Biochemist: The target is an archaeal thioredoxin family protein, possibly one domain of it: MKDIKIKVVGPQNPCKRCKATKSVVEEAVHQHFTSAQQEHITITHVDVSAPETIEAYGLLDTPAVVINDTIVSEGEIPKTDYIKRKLLEFHE

The starting binder is a nanobody: QVQLVETGGGLVQPGGSLRLSCTASGFTVSDYDMTWYRQAPGKQRELVAVIYSENGITNYTDSVRGRFTISRDNTKNMVYLQMNSLKPEDTAVYYCNVYGEDSWGQGTQVTVSS

Here is the predicted structure of the unmutated complex.
């Protein structure tokens, strides 16, 4: 299984919506992948104001979800089913 | 109590300019990344501009880059959006907010029409 890097992008303060988004992503991963598959999946919070984030993605509406450098959601807390579908697309 | 009040909107002809103001109370604007969003009728609210707290760097959506300037005045606890070379497609209600928040004030209407 290829490594899947999931970044939840948003400000560090306030971070409520980013924490909620990270929980949705975690739920999607736990519901739909085995423990062995999950070892290939990382989920991190990334500061939207960091220079490298600005350089890589430009202006993002937060919270944003980035999977292997592809922006799959921005400006909303996504639904679990949507994140699951996107992860399966990257898995295969 | 945290409040953000947008003012400065109005009716302007294409090519004109407006300066929007955002008055903040209950918090210090320089401690947060501050934004302007806009929402045109029948469209989703879109992020227009950001000024980052830590380094003061600004960024803009492509459709306004070079025409709009976000700034802040920390002594007055205010955020501004200078809008130049206005186009009919800039017509919208404009909102300021703290980056990452989803609570919105009333906004200020900008109408660009001949």

How does it sit?

Structural biologist: Each structure and effect here comes from a prediction model's assessment of the interface, not from measurement. Numbering runs sequentially along each chain, without an antibody scheme.

The binder's Y32, V98 and E101 gather around the target's P14, while its G100 and D102 meet R17 on a target helix. Its V50, N59 and framework L47 touch the target's L59, and framework Y37 hydrogen-bonds to the target's D61. The binder's Y52 lies against target S49 and I54, and its Y99 against target V48 and T62.

Biochemist: What does Y to N at position 32, in CDR1, do?

Structural biologist: That mutant ranks far lower than the starting design. The tyrosine rests against N13 and P14 in a target loop, and with asparagine no reliable pose emerges. Aromatic rings stack well on proline, and a small amide probably cannot replace that surface.

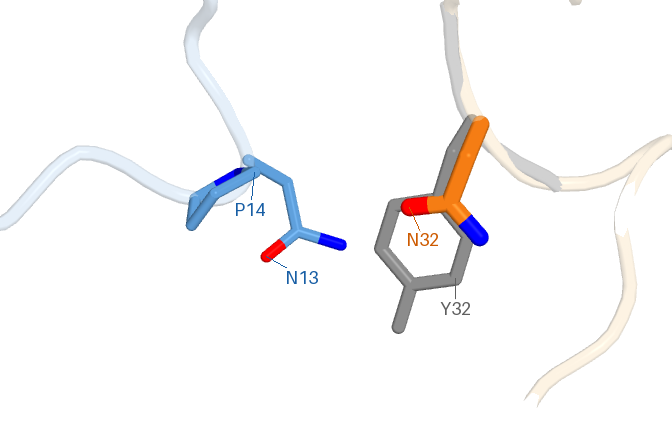
Y to N at position 32 beside target N13 and P14, overlaid on the earlier pose, with the old side chain gray, the new one orange and target residues blue. Each close-up shows one of several predicted models, with close polar atoms joined by dashes; some don't hold up in repeat predictions, and the text doesn't count them.

Biochemist: And Y to W at position 32?

Structural biologist: It underperforms in silico, and its placement is uncertain. Tryptophan is still aromatic, but its larger ring may fit poorly against the target's N13 and P14.

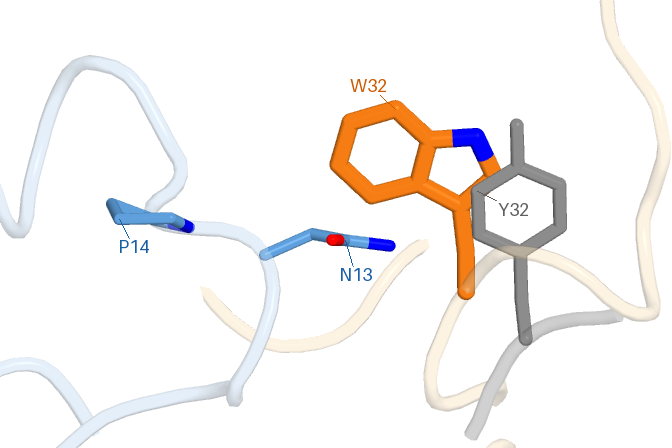
Y to W at position 32, with target N13 and P14.

Biochemist: What about Y to R at position 99, in CDR3?

Structural biologist: This is a poorer predicted binder. The tyrosine contacts the target's V48 and T62 and hydrogen-bonds to its L60 backbone. Arginine yields no trustworthy pose, perhaps because a charged group is costly in that partly nonpolar spot.

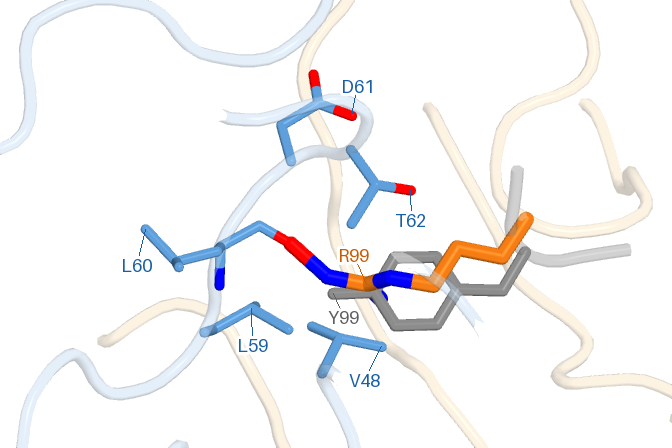
Y to R at position 99, with target V48, L60 and T62.

Biochemist: How does N to I at position 59, in CDR2, fare?

Structural biologist: It ranks much lower. The binder's asparagine touches the target's L59, and isoleucine leaves the complex without a dependable arrangement. A hydrophobic residue would seem to suit a leucine neighbor, so the contacts don't explain this.

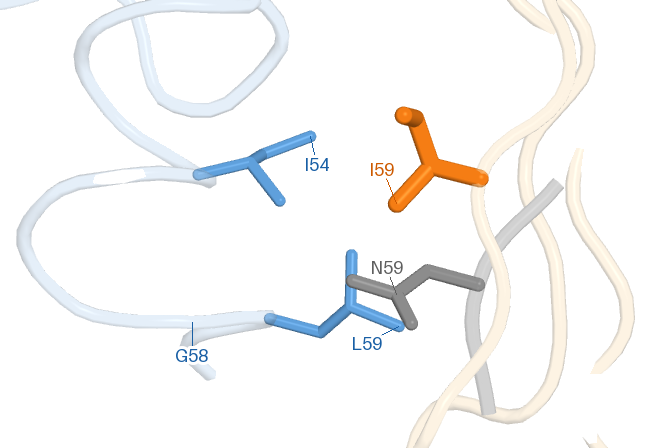
N to I at position 59, with target I54, G58 and L59.

Biochemist: And D to E at position 102, in CDR3?

Structural biologist: The mutant underperforms badly in silico. Aspartate forms a salt bridge with the target's R17, while the glutamate version has no clear pose. The charge is unchanged, so the extra length may be the problem.

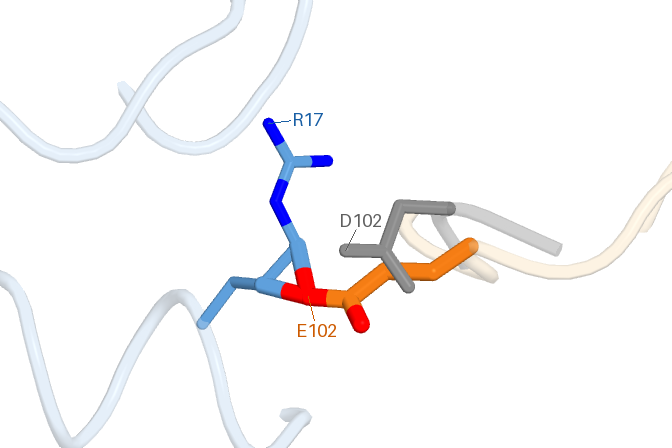
D to E at position 102, with target R17.

Biochemist: What happens with Y to F at position 99?

Structural biologist: It ranks far higher and becomes the best design so far. The ring keeps the target's V48 and T62, adds D61 and gives up the hydrogen bond to the L60 backbone. The binder's Y52 now reaches target V48 too. Possibly the hydroxyl costs more to bury than its bond repays, and the ring settles better without it.

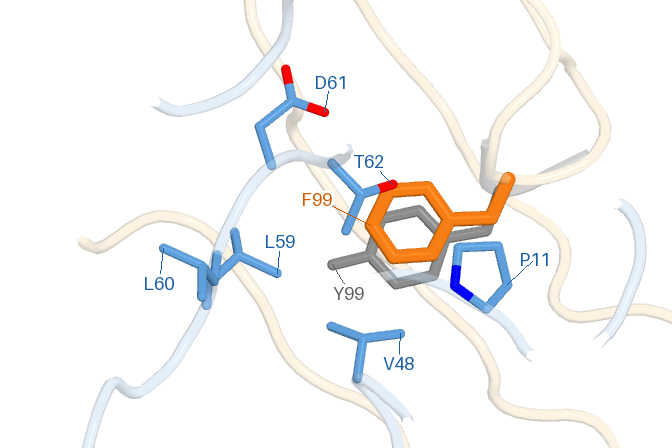
Y to F at position 99, with target V48, L60, D61 and T62.

Biochemist: With F99 in place, what does Y to K at position 52, in CDR2, do?

Structural biologist: That makes a much poorer predicted binder. Tyrosine covers the target's V48, S49 and I54, and with lysine the model finds no convincing pose. A slender, charged chain is probably a weak cover for that largely nonpolar patch.

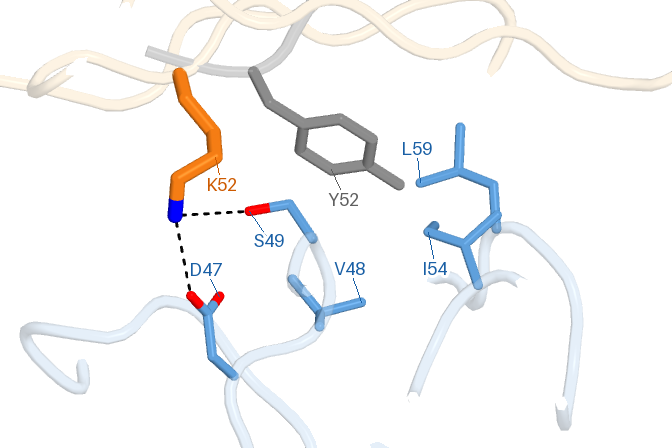
Y to K at position 52, with target V48, S49 and I54.

Biochemist: And Y to R at position 52?

Structural biologist: It also ranks far lower. The pose shifts, and arginine forms a salt bridge with the target's D47 and hydrogen bonds with S49, but no longer touches V48 or I54. The new polar bonds apparently fail to make up for the ring's packing.

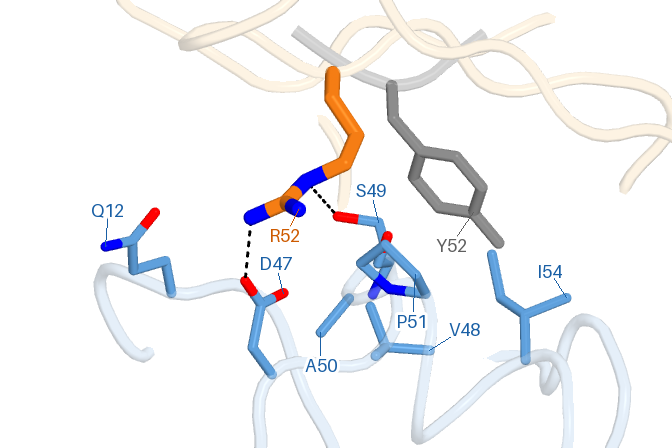
Y to R at position 52, with target D47, V48, S49 and I54.

Biochemist: What about E to K at position 54, also in CDR2?

Structural biologist: This mutant outperforms the best design so far in silico and takes its place. The glutamate has no steady contact, whereas lysine hydrogen-bonds to the target's Q12 and forms a salt bridge with its D47. Reversing the charge near that aspartate plausibly helps, and here the Y52 ring is retained.

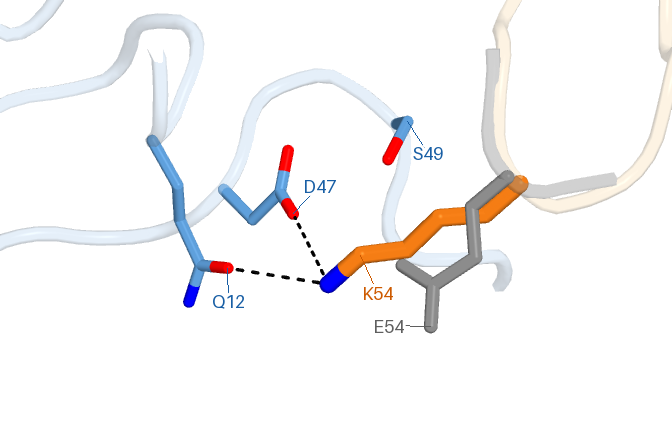
E to K at position 54, with target Q12 and D47.

Biochemist: Now that the binder carries K54, how does Y to R at position 52 fare?

Structural biologist: Again it ranks far lower, this time without a reliable pose. Losing the ring over the target's V48, S49 and I54 seems costly in either background.

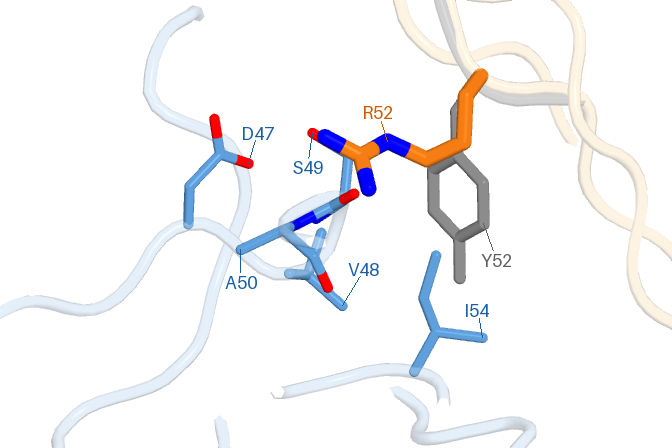
Y to R at position 52, overlaid on the earlier pose, with target V48, S49 and I54.

Biochemist: And N to W at position 59?

Structural biologist: Tryptophan gives a much poorer predicted binder. The asparagine's contact with target L59 gives way to an uncertain pose, perhaps because the bulky ring has too little room.

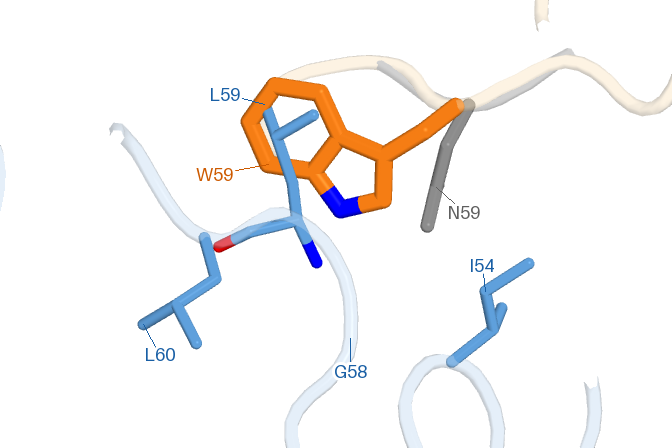
N to W at position 59, overlaid on the earlier pose, with target I54 and L59.

Biochemist: What does V to E at position 50, in CDR2, do?

Structural biologist: It underperforms heavily in silico. Valine sits against the target's L59, and no credible pose appears with glutamate. Pressing a carboxylate against leucine would strip away its water without offering a partner, which may explain the drop.

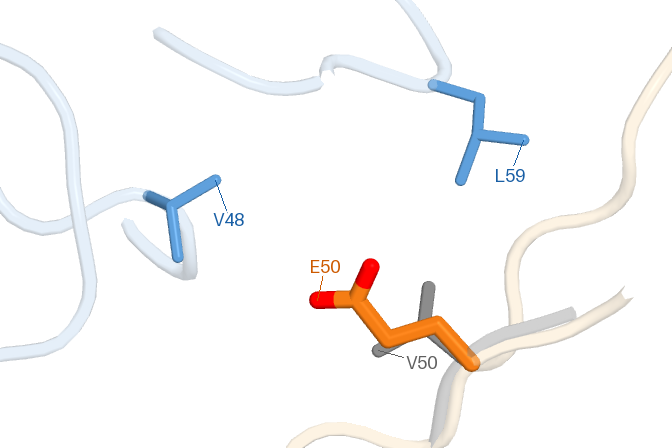
V to E at position 50, overlaid on the earlier pose, with target V48 and L59.

Biochemist: How about G to P at position 100, in CDR3?

Structural biologist: The mutant ranks much lower. Glycine only grazes the target's P11, P14, R17 and T62. Proline touches target C15, but the binder's V98 loses target P14 and its F99 loses V48. The binder's D33 also moves away from the like-charged target D47, evidently without rescuing it. Proline's rigid backbone probably distorts the loop.

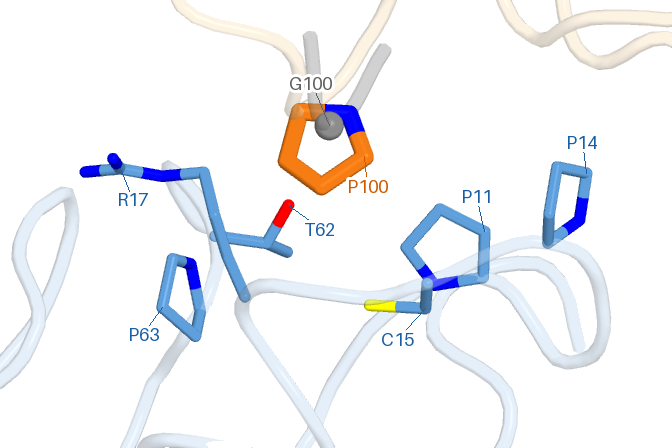
G to P at position 100, with target P14, C15 and R17.

Biochemist: And K to I at position 54?

Structural biologist: That is a far poorer predicted binder. Lysine's bonds to the target's Q12 and D47 vanish, and isoleucine finds no lasting contact. The binder's Y32 also loses target N13, though its D33 is no longer close to D47. This supports a role for lysine's own bonds, beyond simply removing the original glutamate.

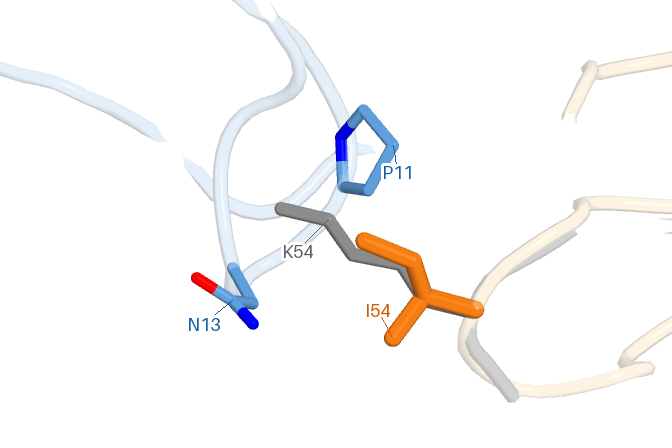
K to I at position 54, with the old binder overlaid on the new pose beside target P11 and N13.

Biochemist: What happens with F to L at position 99?

Structural biologist: It ranks about level, so F99 stays. Leucine keeps the target's T62 but not V48 or D61. Nonpolar character may matter more here than a ring or those particular contacts.

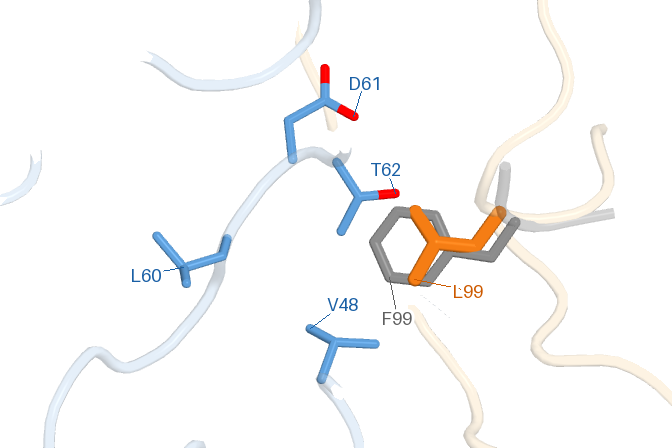
F to L at position 99, with target V48, D61 and T62.

Biochemist: And N to T at position 55, in CDR2?

Structural biologist: The ranking is essentially unchanged, and N55 is kept. Threonine loses asparagine's hydrogen bond to the target's S49 backbone, and the binder's K54 loses its bond to target Q12. Neither seems essential, which points to the D47 salt bridge as lysine's more useful contact.

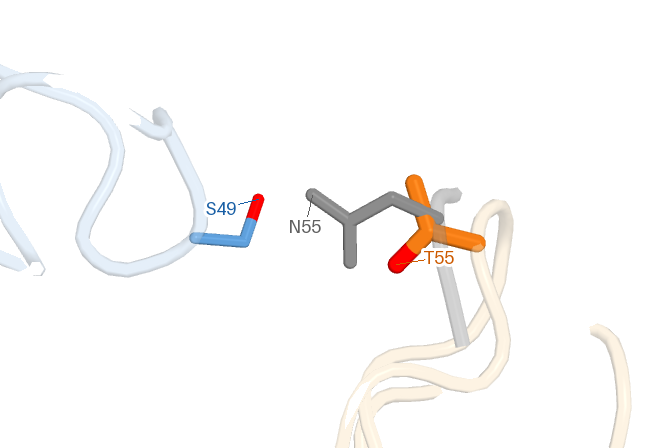
N to T at position 55, with target S49.

Biochemist: What about N to L at position 59?

Structural biologist: This is a better predicted binder, and it becomes the best design so far. The new leucine keeps the contact with target L59 and also reaches target I54, extending the nonpolar packing. Since isoleucine and tryptophan rank far lower here, albeit in earlier backgrounds, shape probably matters as well as hydrophobicity. Leucine branches farther from the backbone than isoleucine and is smaller than tryptophan.

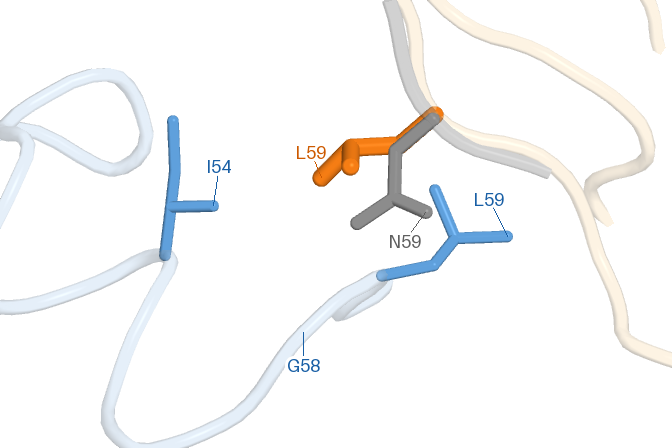
N to L at position 59, with target I54 and L59.

Biochemist: In that background, what does F to Y at position 99 do?

Structural biologist: It underperforms sharply in silico. Tyrosine regains the hydrogen bond to the target's L60 backbone and loses D61, while the binder's D102 recovers a salt bridge with target R17. The drop despite those bonds strengthens the inference that this site prefers a nonpolar side chain.

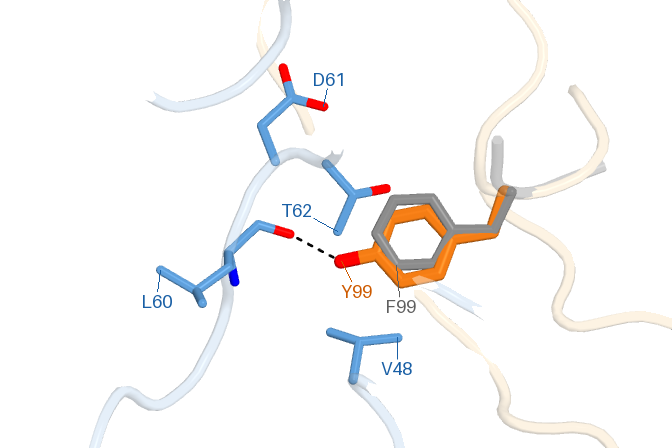
F to Y at position 99, with target V48, L60, D61 and T62.

Biochemist: And Y to E at position 32?

Structural biologist: It ranks far lower. Glutamate makes no steady contact where tyrosine meets the target's N13 and P14, and the binder's V98 loses P14 as well. Taken with asparagine and tryptophan, this suggests that the loop suits a ring of tyrosine's size.

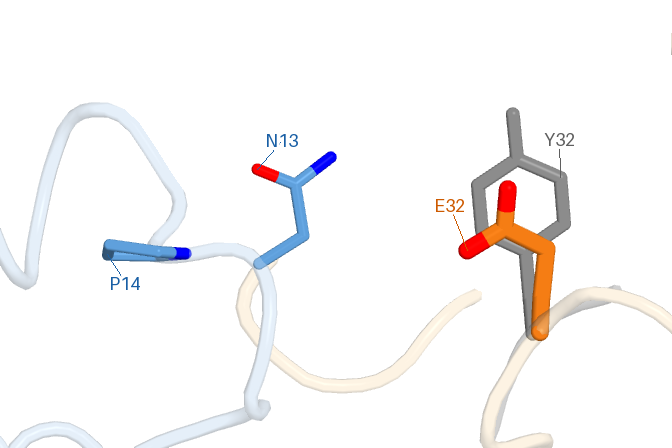
Y to E at position 32, with target N13 and P14.

Biochemist: Which design comes out best overall?

Structural biologist: The one combining Y to F at position 99, E to K at position 54 and N to L at position 59. It ranks far higher than the start, with a confidently predicted interface: QVQLVETGGGLVQPGGSLRLSCTASGFTVSDYDMTWYRQAPGKQRELVAVIYSKNGITLYTDSVRGRFTISRDNTKNMVYLQMNSLKPEDTAVYYCNVFGEDSWGQGTQVTVSS

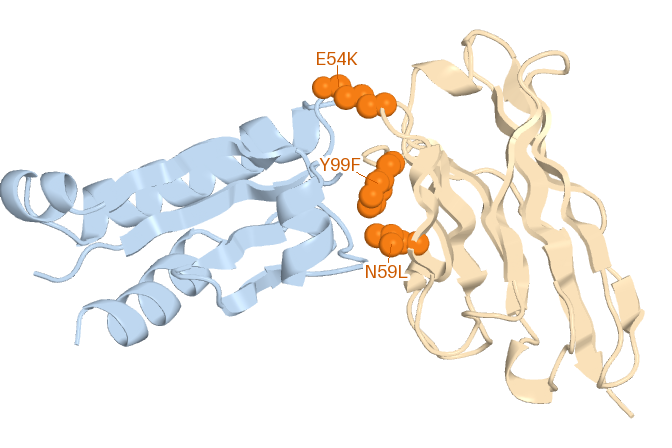
The whole final complex, with the target pale blue, the binder pale orange and the side chains that differ from the start as orange spheres.

Biochemist: So what does this target want from a binder?

Structural biologist: The predictions favor well-fitted, mostly nonpolar packing. On the binder, that means tyrosine at 32 against the target's N13 and P14, tyrosine at 52 over V48, S49 and I54, valine at 50 against L59, and leucine at 59 bridging I54 and L59. Position 99 does best with phenylalanine or leucine beside the target's T62.

They also favor lysine at binder position 54 near the target's D47, glycine over proline at 100, and aspartate over glutamate at 102 beside the target's R17. Position 55 tolerates threonine. The binder's Y37, L47, V98 and E101 contact the target too, but are untested.

The things to avoid are the charged replacements seen at 32, 50, 52 and 99, a hydroxyl on the ring at 99, asparagine or tryptophan at 32, tryptophan at 59, and isoleucine at 54 or 59. In these predictions, an extra hydrogen bond or salt bridge does not compensate for disturbed packing.